A histidine on an exposed loop, flanked by hydrophobic side chains and a nearby arginine, marked this site on the ascorbate-specific PTS system EIIA component from the Terrabacteria group. The binder was a helical miniprotein of 72 residues. All structures here were modeled, so every binding effect is a prediction rather than a measurement.

Target sequence: MLSDFLTEDLVQLNIAASSWEDAIRKSVQPLVDNKKVTEGYVDDIIKGVNELGPYIVITEHVALPHARPESGVLEPAIGITVLKDSVEFGSKDNDPVKFLFPLAAKDSEGHLSALQSLVELLSDPDFFAQLEKAQSPKDVVDLVHAKEGRL

Starting binder sequence: SEESRRAFIRKLTELIYDAFELPSLLQDFSARSGDTEEVREMREEAREAIRALQRNDPDAEERARRLRRRLR

Predicted complex (target, then binder):
């Protein structure tokens, strides 16, 4: 379940970002602050985007910032960051990005159930409509719990 | 429709899997191979495979699978 890895401390709303790099750093910062990942993990995400392009932009308006576990995953976690204003990442079909789901997974298989839950939510347009209305991190966590209870 | 939603879920799942795997495999390939023409070609193929998955191209999953095998 996605809610097993998401806490209020990992949720941010109305975040201003000046660039795709800034958006990544800000979206992952709660995971750094809560000791889910290291600063080196953030650097490796950005390095991967510079090398391979915006591979982390997975669907319209949505990025999933991540790197390999060896880059600095300490504990499994998923965050949610809603940007104040959308940001261009260079993904022709999916830009601009408004929503970021930074992900820390300890191994290739350990994240599968959480990712399955996330993919279910990403296919639900009502989820994004309600996410944009959320007034607090608690509203977001409650929304995820409510949607997962219907999955 | 439910069929369309399940197809979207399957394609998004594959894209996320390869968004994890291809960067990691390329990094390992580059570390053991050095800065060669083959490494540069594999990097460009990885970029193309990711774009194909993002576009939902019909052969995107097979292309990604073959590239992962070559990188290992």
């Amino acid at each position: 379940m996605l809610s097993d890895f998401l806490t209020e401390d990992l949720v941010q709303l109305n975040i201003a970002a000046s660039s795709w790099e800034d958006a990544i750093r800000k979206s992952v910062q709660p995971l750094v602050d809560n000791k889910k990942v290291t600063e080196g993990y953030v650097d490796d995400i950005i390095k991967g985007v510079n090398e391979l392009g915006p591979y982390i932009v997975i669907t319209e308006h949505v990025a999933l910032p991540h790197a390999r576990p060896e880059s600095g995953v300490l504990e499994p976690a998923i965050g949610i960051t809603v940007l104040k204003d959308s940001v261009e990442f260079g993904s022709k079909d999916n830009d601009p990005v408004k929503f970021l789901f930074p992900l820390a997974a300890k191994d290739s298989e350990g994240h599968l159930s959480a990712l399955q839950s996330l993919v279910e939510l990403l296919s639900d347009p009502d989820f994004f409509a309600q996410l944009e209305k959320a007034q607090s991190p608690k509203d977001v966590v409650d929304l995820v719990h409510a949607k997962e209870g219907r999955l | 429709s439910e069929e369309s939603r399940r197809a979207f879920i399957r394609k998004l799942t594959e894209l996320i899997y390869d968004a994890f795997e291809l960067p990691s495999l390329l990094q390992d390939f580059s570390a053991r191979s050095g800065d060669t023409e083959e490494v540069r070609e594999m990097r460009e193929e990885a970029r193309e495979a990711i774009r194909a998955l993002q576009r939902n191209d019909p052969d995107a999953e097979e292309r990604a699978r073959r590239l992962r095998r070559r990188l290992r």

The binder's first helix ran past that histidine, the target's His66, while its second helix met the stretch from Glu51 to Val57. Each round made replacements in the template, the best design up to that point.

## Round 1

Relative to the template, p.Phe8Leu + p.Leu12Phe was predicted to strongly disfavor complex formation. In the first helix, Phe8 had rested on the target's Ser123, a contact Leu8 did not sustain. Leu12 had nestled among the target's Ile58, Val119 and Leu122, whereas Phe12 touched only Val119. Shorter reach at one position or excess bulk at the other could have been responsible.

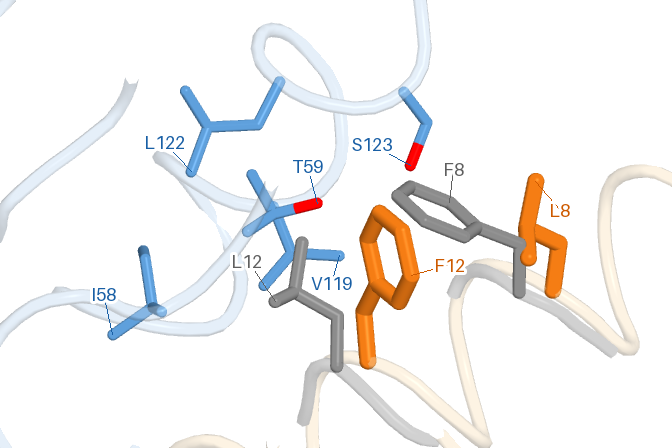
p.Phe8Leu + p.Leu12Phe beside the target's Ile58, Val119, Leu122 and Ser123, with old side chains gray, new ones orange and target residues blue. Each close-up shows one of several predicted models, with close polar atoms joined by dashes; the description keeps to bonds found in a majority of the models.

## Round 2

Where p.Arg5Tyr + p.Leu12Met + p.Pro23Ser was made, predicted affinity dropped steeply. No reliable binding arrangement emerged, leaving only the old contacts as clues. Tyrosine could not reproduce Arg5's salt bridge to the target's Glu120, methionine was more flexible than Leu12, and serine put a polar group where Pro23 had met the target's Leu52 and Tyr55.

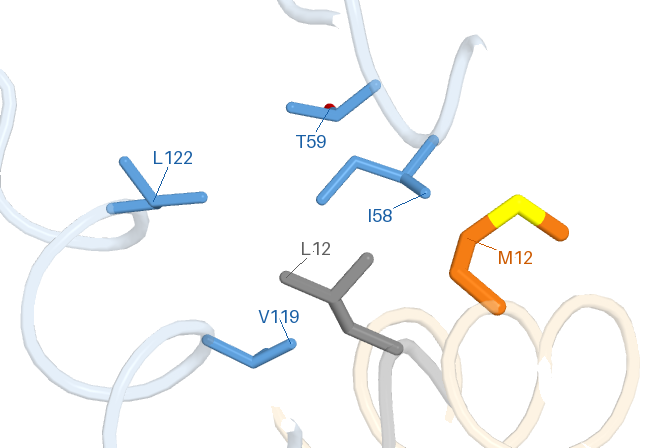
p.Leu12Met with the target's Ile58, Thr59, Val119 and Leu122.

## Round 3

For the p.Pro23Val + p.Ser24Arg + p.Leu71Met variant, the computed strength of binding shrank. Val23 kept proline's partners, and position 71, in the third helix, stayed clear of the target. Arg24 lay against the target's Arg68 without Ser24's hydrogen bond, and the binder's Gln27 lost its bond to Arg68 too. Adjacent positive charges offered a plausible explanation.

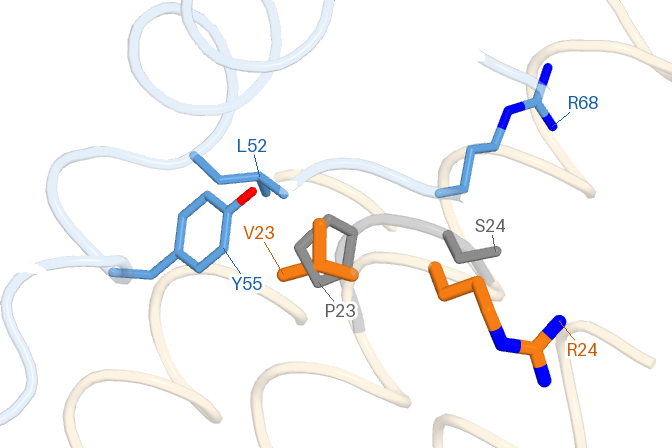
p.Pro23Val + p.Ser24Arg near the target's Leu52, Tyr55 and Arg68.

## Round 4

For p.Phe20Asp, the model expected binding to fall. Phe20 had covered the target's His66, Leu103 and His111. Asp20 retained His66 and hydrogen-bonded to the backbone of Arg68, but gave up the others, while the binder's Ala19 lost its backbone bond to His66. The new polar contact apparently did not repay the missing hydrophobic surface.

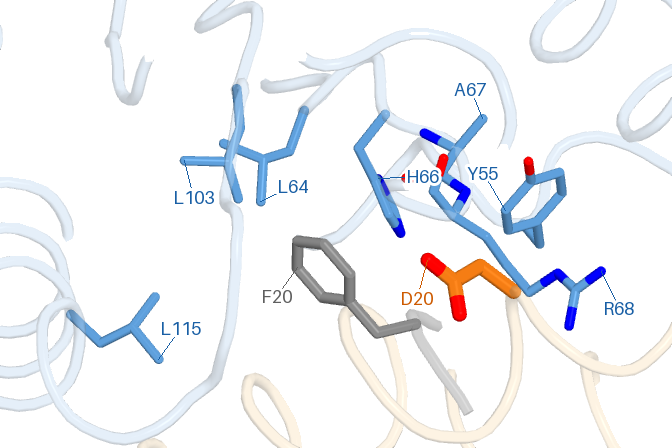
p.Phe20Asp among the target's His66, Arg68 and Leu103.

## Round 5

With p.Pro23Val installed alone, the design was predicted to be an equivalent binder, and the template stayed unchanged. Valine, like proline, offered a compact nonpolar surface to the target's Leu52 and Tyr55. This suggested that round 3's decline involved its other replacements.

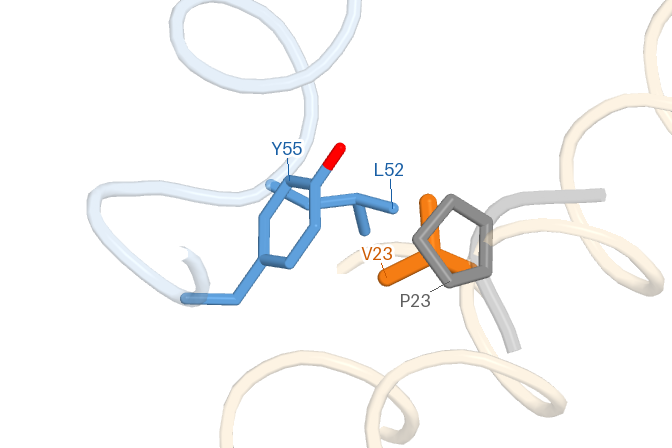
p.Pro23Val against the target's Leu52 and Tyr55.

## Round 6

Compared with the template, p.Ser24Asn + p.Leu26Asn seemed in the model to heavily disfavor complex formation. The binder could not be placed with confidence. Ser24 had hydrogen-bonded to the target's Arg68 and Leu26 had leaned on Leu52, so the amides may have disturbed the former's geometry or removed useful hydrophobic contact at the latter.

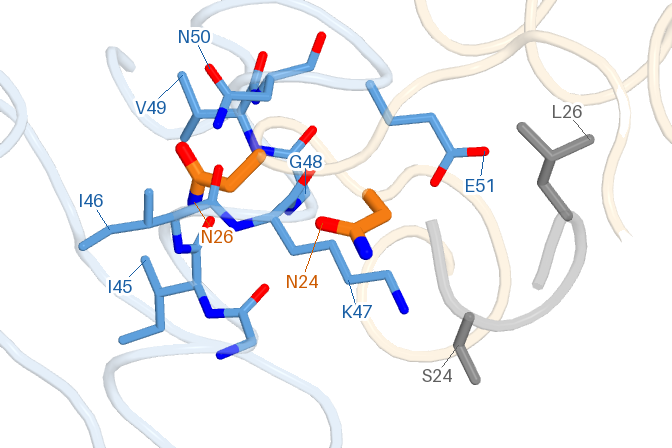
p.Ser24Asn + p.Leu26Asn, laid onto the template's pose, with the target's Asp44 through Glu51.

## Round 7

Where p.Gln54Thr was made, modeled affinity slipped a long way. From the second helix, Gln54 had hydrogen-bonded to the backbone of the target's Pro54 and Val57. The variant yielded no trustworthy complex, but threonine was probably too short to reach that loop.

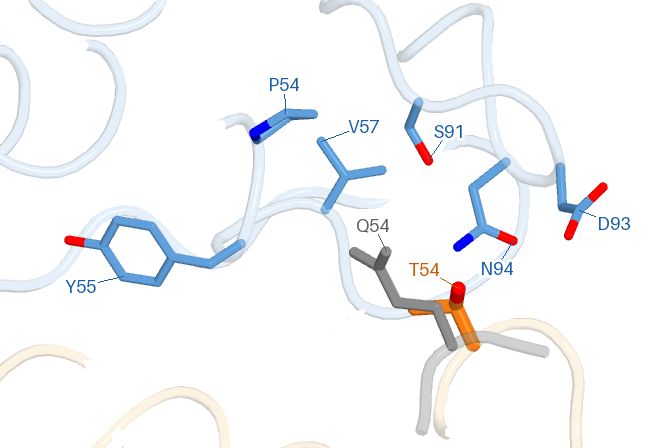
p.Gln54Thr near the target's Pro54, Tyr55 and Val57.

## Round 8

For the p.Thr13Val + p.Gln27Tyr + p.Asp28Gln variant, predicted binding strength shrank drastically. Thr13 had only grazed the target's Val119, whereas Gln27 and Asp28 had held Arg68 by a hydrogen bond and a salt bridge. The new pose was uncertain, leaving the loss of those polar partners a likely but unproven cause.

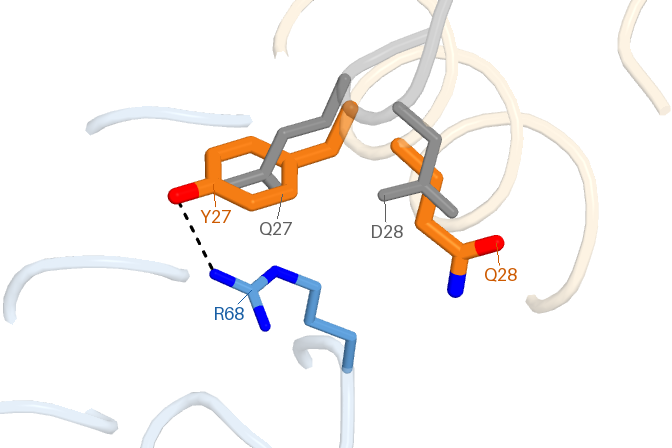
p.Gln27Tyr + p.Asp28Gln beside the target's Arg68.

## Round 9

For p.Arg5Asp + p.Arg47His, the model expected binding to fall sharply, and it found no dependable pose. Aspartate would put a like charge near the target's Glu120, Arg5's former partner. Histidine lacked the length with which Arg47, in the second helix, had lain along Leu52 and bonded to Glu51's backbone. Either could have hurt.

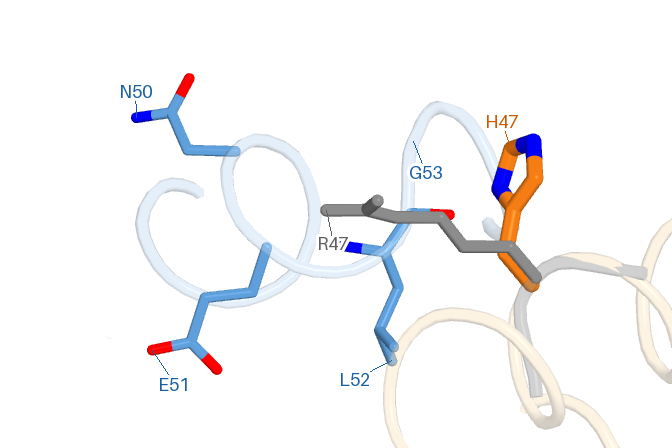
p.Arg47His with the target's Asn50, Glu51 and Leu52.

## Round 10

With p.Ala19Val + p.Phe20Ile + p.Ser24Phe installed, the design was predicted to be an inferior binder. Val19 added contact with the target's Tyr55, but Ile20 kept only His66 of phenylalanine's partners. Phe24 spread over Ala67, Arg68 and Pro69 at the expense of serine's hydrogen bond. The added packing apparently failed to offset these losses.

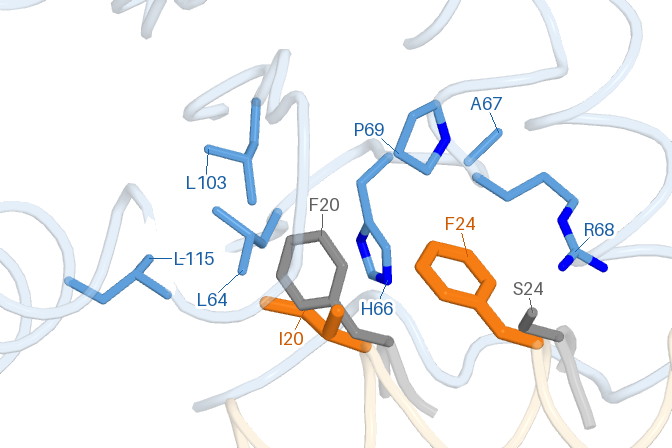
p.Phe20Ile + p.Ser24Phe near the target's His66, Ala67, Arg68 and Pro69.

## Round 11

Relative to the template, p.Ile9Val + p.Ala19Ile + p.Pro23Val was predicted to favor complex formation, and it became the new template. Val9 kept the target's Val119 and traded Ser123 for Glu120. Ile19 packed against Tyr55 in place of alanine's backbone bond to His66, while the binder's Tyr17 gained contact with His111. Because Val23 alone had been neutral, the benefit probably involved the other replacements, perhaps through better coverage of Tyr55.

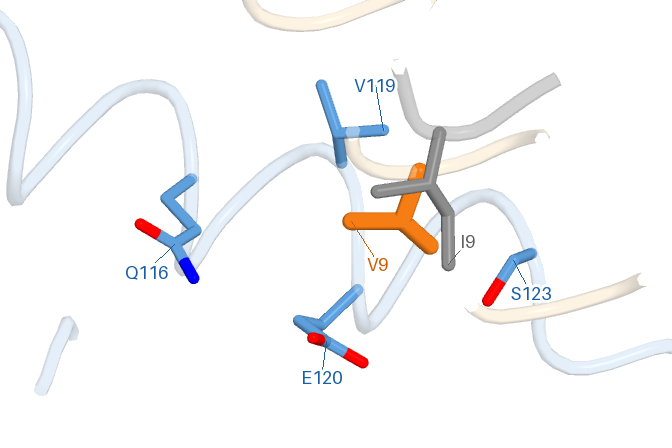
p.Ile9Val beside the target's Val119, Glu120 and Ser123.

## Round 12

Where p.Ile16Phe + p.Arg51Val was made, predicted affinity climbed, and both replacements were carried forward. In the middle of the first helix, Ile16 had touched the target's Ile58 and Leu115. Phe16 reached Leu64, His66 and Leu115, and the binder's Leu12 took up Ile58. The ring plausibly filled this hydrophobic patch better. Position 51 made no lasting target contact either way, though an indirect contribution could not be excluded.

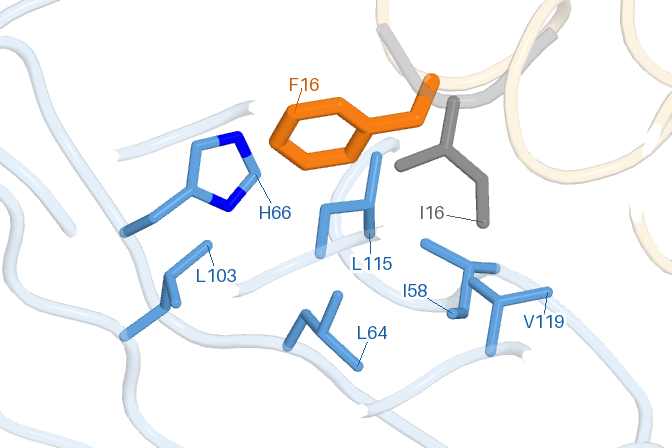
p.Ile16Phe among the target's Ile58, Leu64, His66 and Leu115.

## Round 13

For the p.Tyr17Arg + p.Phe20Asp + p.Gln27Phe variant, computed binding strength persisted, and the template was retained. Tyr17 had hydrogen-bonded to the backbone of the target's His111 and Leu112, whereas Arg17 merely touched Leu112. Asp20 bonded to His66, and Phe27 exchanged a hydrogen bond to Arg68 for packing on Arg68 and Gly48. Aspartate's cost in round 4 thus seemed either dependent on context or offset here.

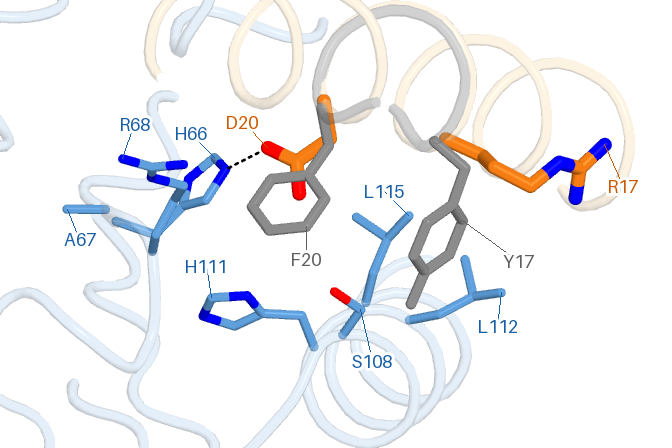
p.Tyr17Arg + p.Phe20Asp near the target's His66, His111 and Leu112.

## Round 14

For p.Phe8Trp + p.Phe20Trp, the model expected binding to hold, and neither was adopted. Trp8 added the target's Val119 to Leu122 and Ser123. Trp20 stayed on His66 but swapped Arg68 and His111 for Ala105 and Ser108, while the binder's Gln27 lost its bond to Arg68. Larger rings apparently fitted without net benefit.

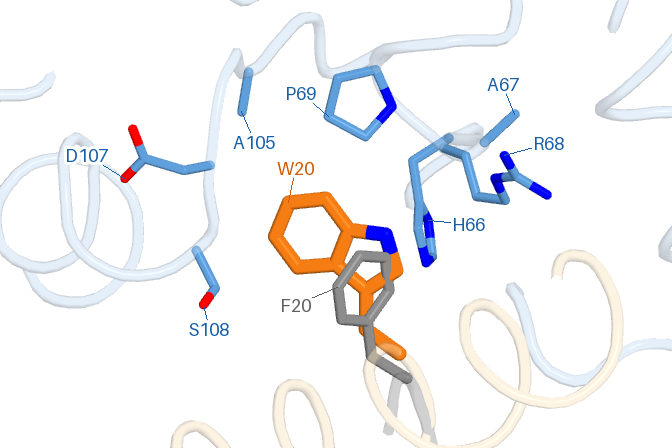
p.Phe20Trp with the target's His66, Arg68, Ala105 and Ser108.

## Round 15

With p.Phe8Met + p.Ile19Val installed, the design was predicted to be a far inferior binder. Phe8 had covered the target's Leu122 and Ser123, but Met8 only brushed Ser123. Val19 still met Tyr55, with a smaller side chain. Elsewhere, the binder's Leu12 left Ile58 and Tyr17 lost its hydrogen bonds. As in round 1, losing the ring at position 8 was a suspect, though it was never tested alone.

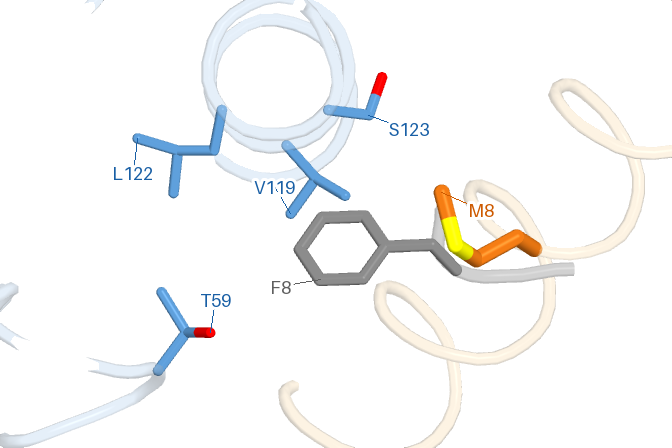
p.Phe8Met near the target's Val119, Leu122 and Ser123.

## Round 16

Against the template, p.Leu26Phe seemed in the model to favor complex formation, and it was carried forward. Leu26 had touched only the target's Leu52, while Phe26 covered Glu51 as well. The binder's Arg43 also regained a salt bridge to Glu51 seen in the starting design. The broader ring may have steadied this edge of the interface.

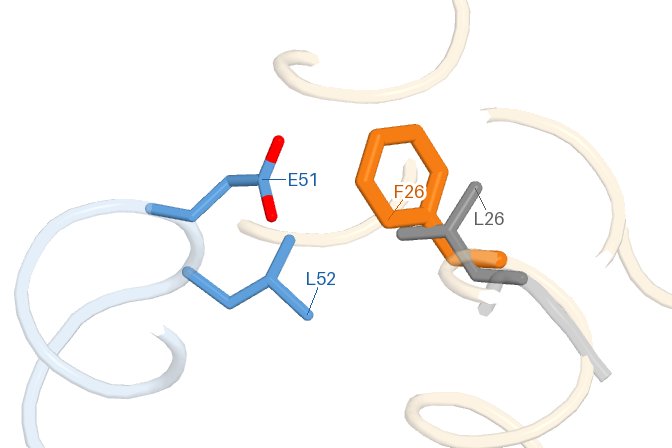
p.Leu26Phe against the target's Glu51 and Leu52.

## Round 17

Where p.Tyr17Leu + p.Met42Leu was made, predicted affinity was preserved, and the template stood. Leu17 lost tyrosine's bonds to the backbone of the target's His111 and Leu112, and just skimmed Leu112 and Leu115, while the binder's Thr13 picked up Leu115. Position 42, in the second helix, had no stable target contact. As in round 13, Tyr17's hydrogen bonds appeared dispensable.

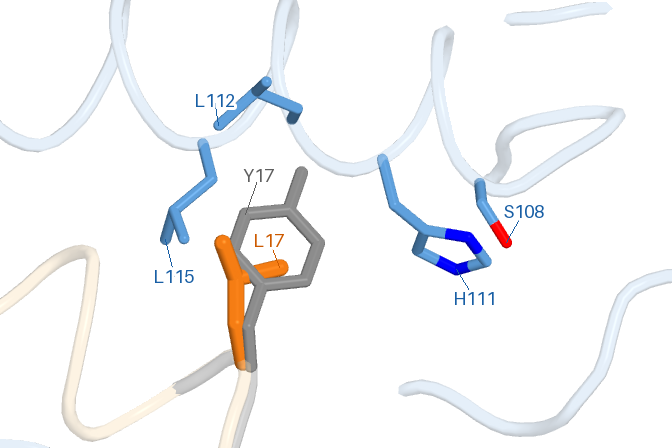
p.Tyr17Leu beside the target's His111, Leu112 and Leu115.

## What the predictions favored

The best design came from round 16 and carried p.Ile9Val + p.Ile16Phe + p.Ala19Ile + p.Pro23Val + p.Leu26Phe + p.Arg51Val. It had a confidently modeled interface and was predicted to bind far better than the starting design.

Final binder sequence: SEESRRAFVRKLTELFYDIFELVSLFQDFSARSGDTEEVREMREEAREAIVALQRNDPDAEERARRLRRRLR

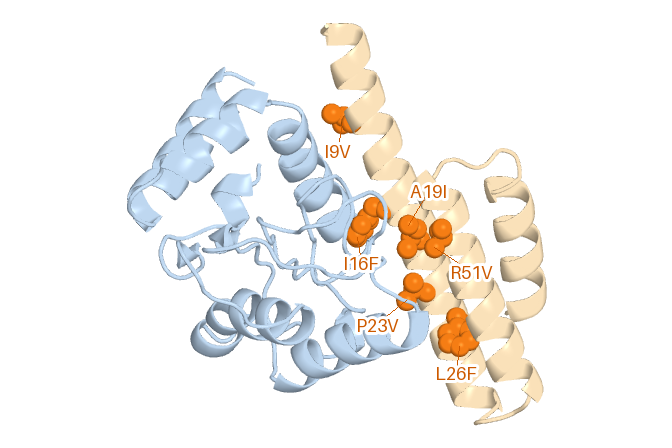
The final complex, with the target pale blue, the binder pale orange and side chains differing from the start as orange spheres.

The predictions favored a hydrophobic face along the binder's first helix: an aromatic ring at 8 over the target's Leu122 and Ser123, leucine at 12 by Ile58 and Val119, and phenylalanine at 16 against Leu64, His66 and Leu115. Isoleucine at 19 and a compact nonpolar residue at 23 suited Tyr55, and phenylalanine at 26 suited Glu51 and Leu52. That last was the only gain traced to a single replacement. An aromatic at 20 was the safer choice over His66, while position 17 was permissive.

Around this face, the models favored keeping the binder's Arg5 opposite Glu120, Ser24 and Asp28 by Arg68, and the long Arg47 and Gln54 reaching the target's backbone. Shortening Gln54 was the clearest change to avoid. On evidence from combined replacements, the predictions also argued against removing the ring at 8, putting polar groups against Leu52, or placing like charges beside Arg68 or Glu120.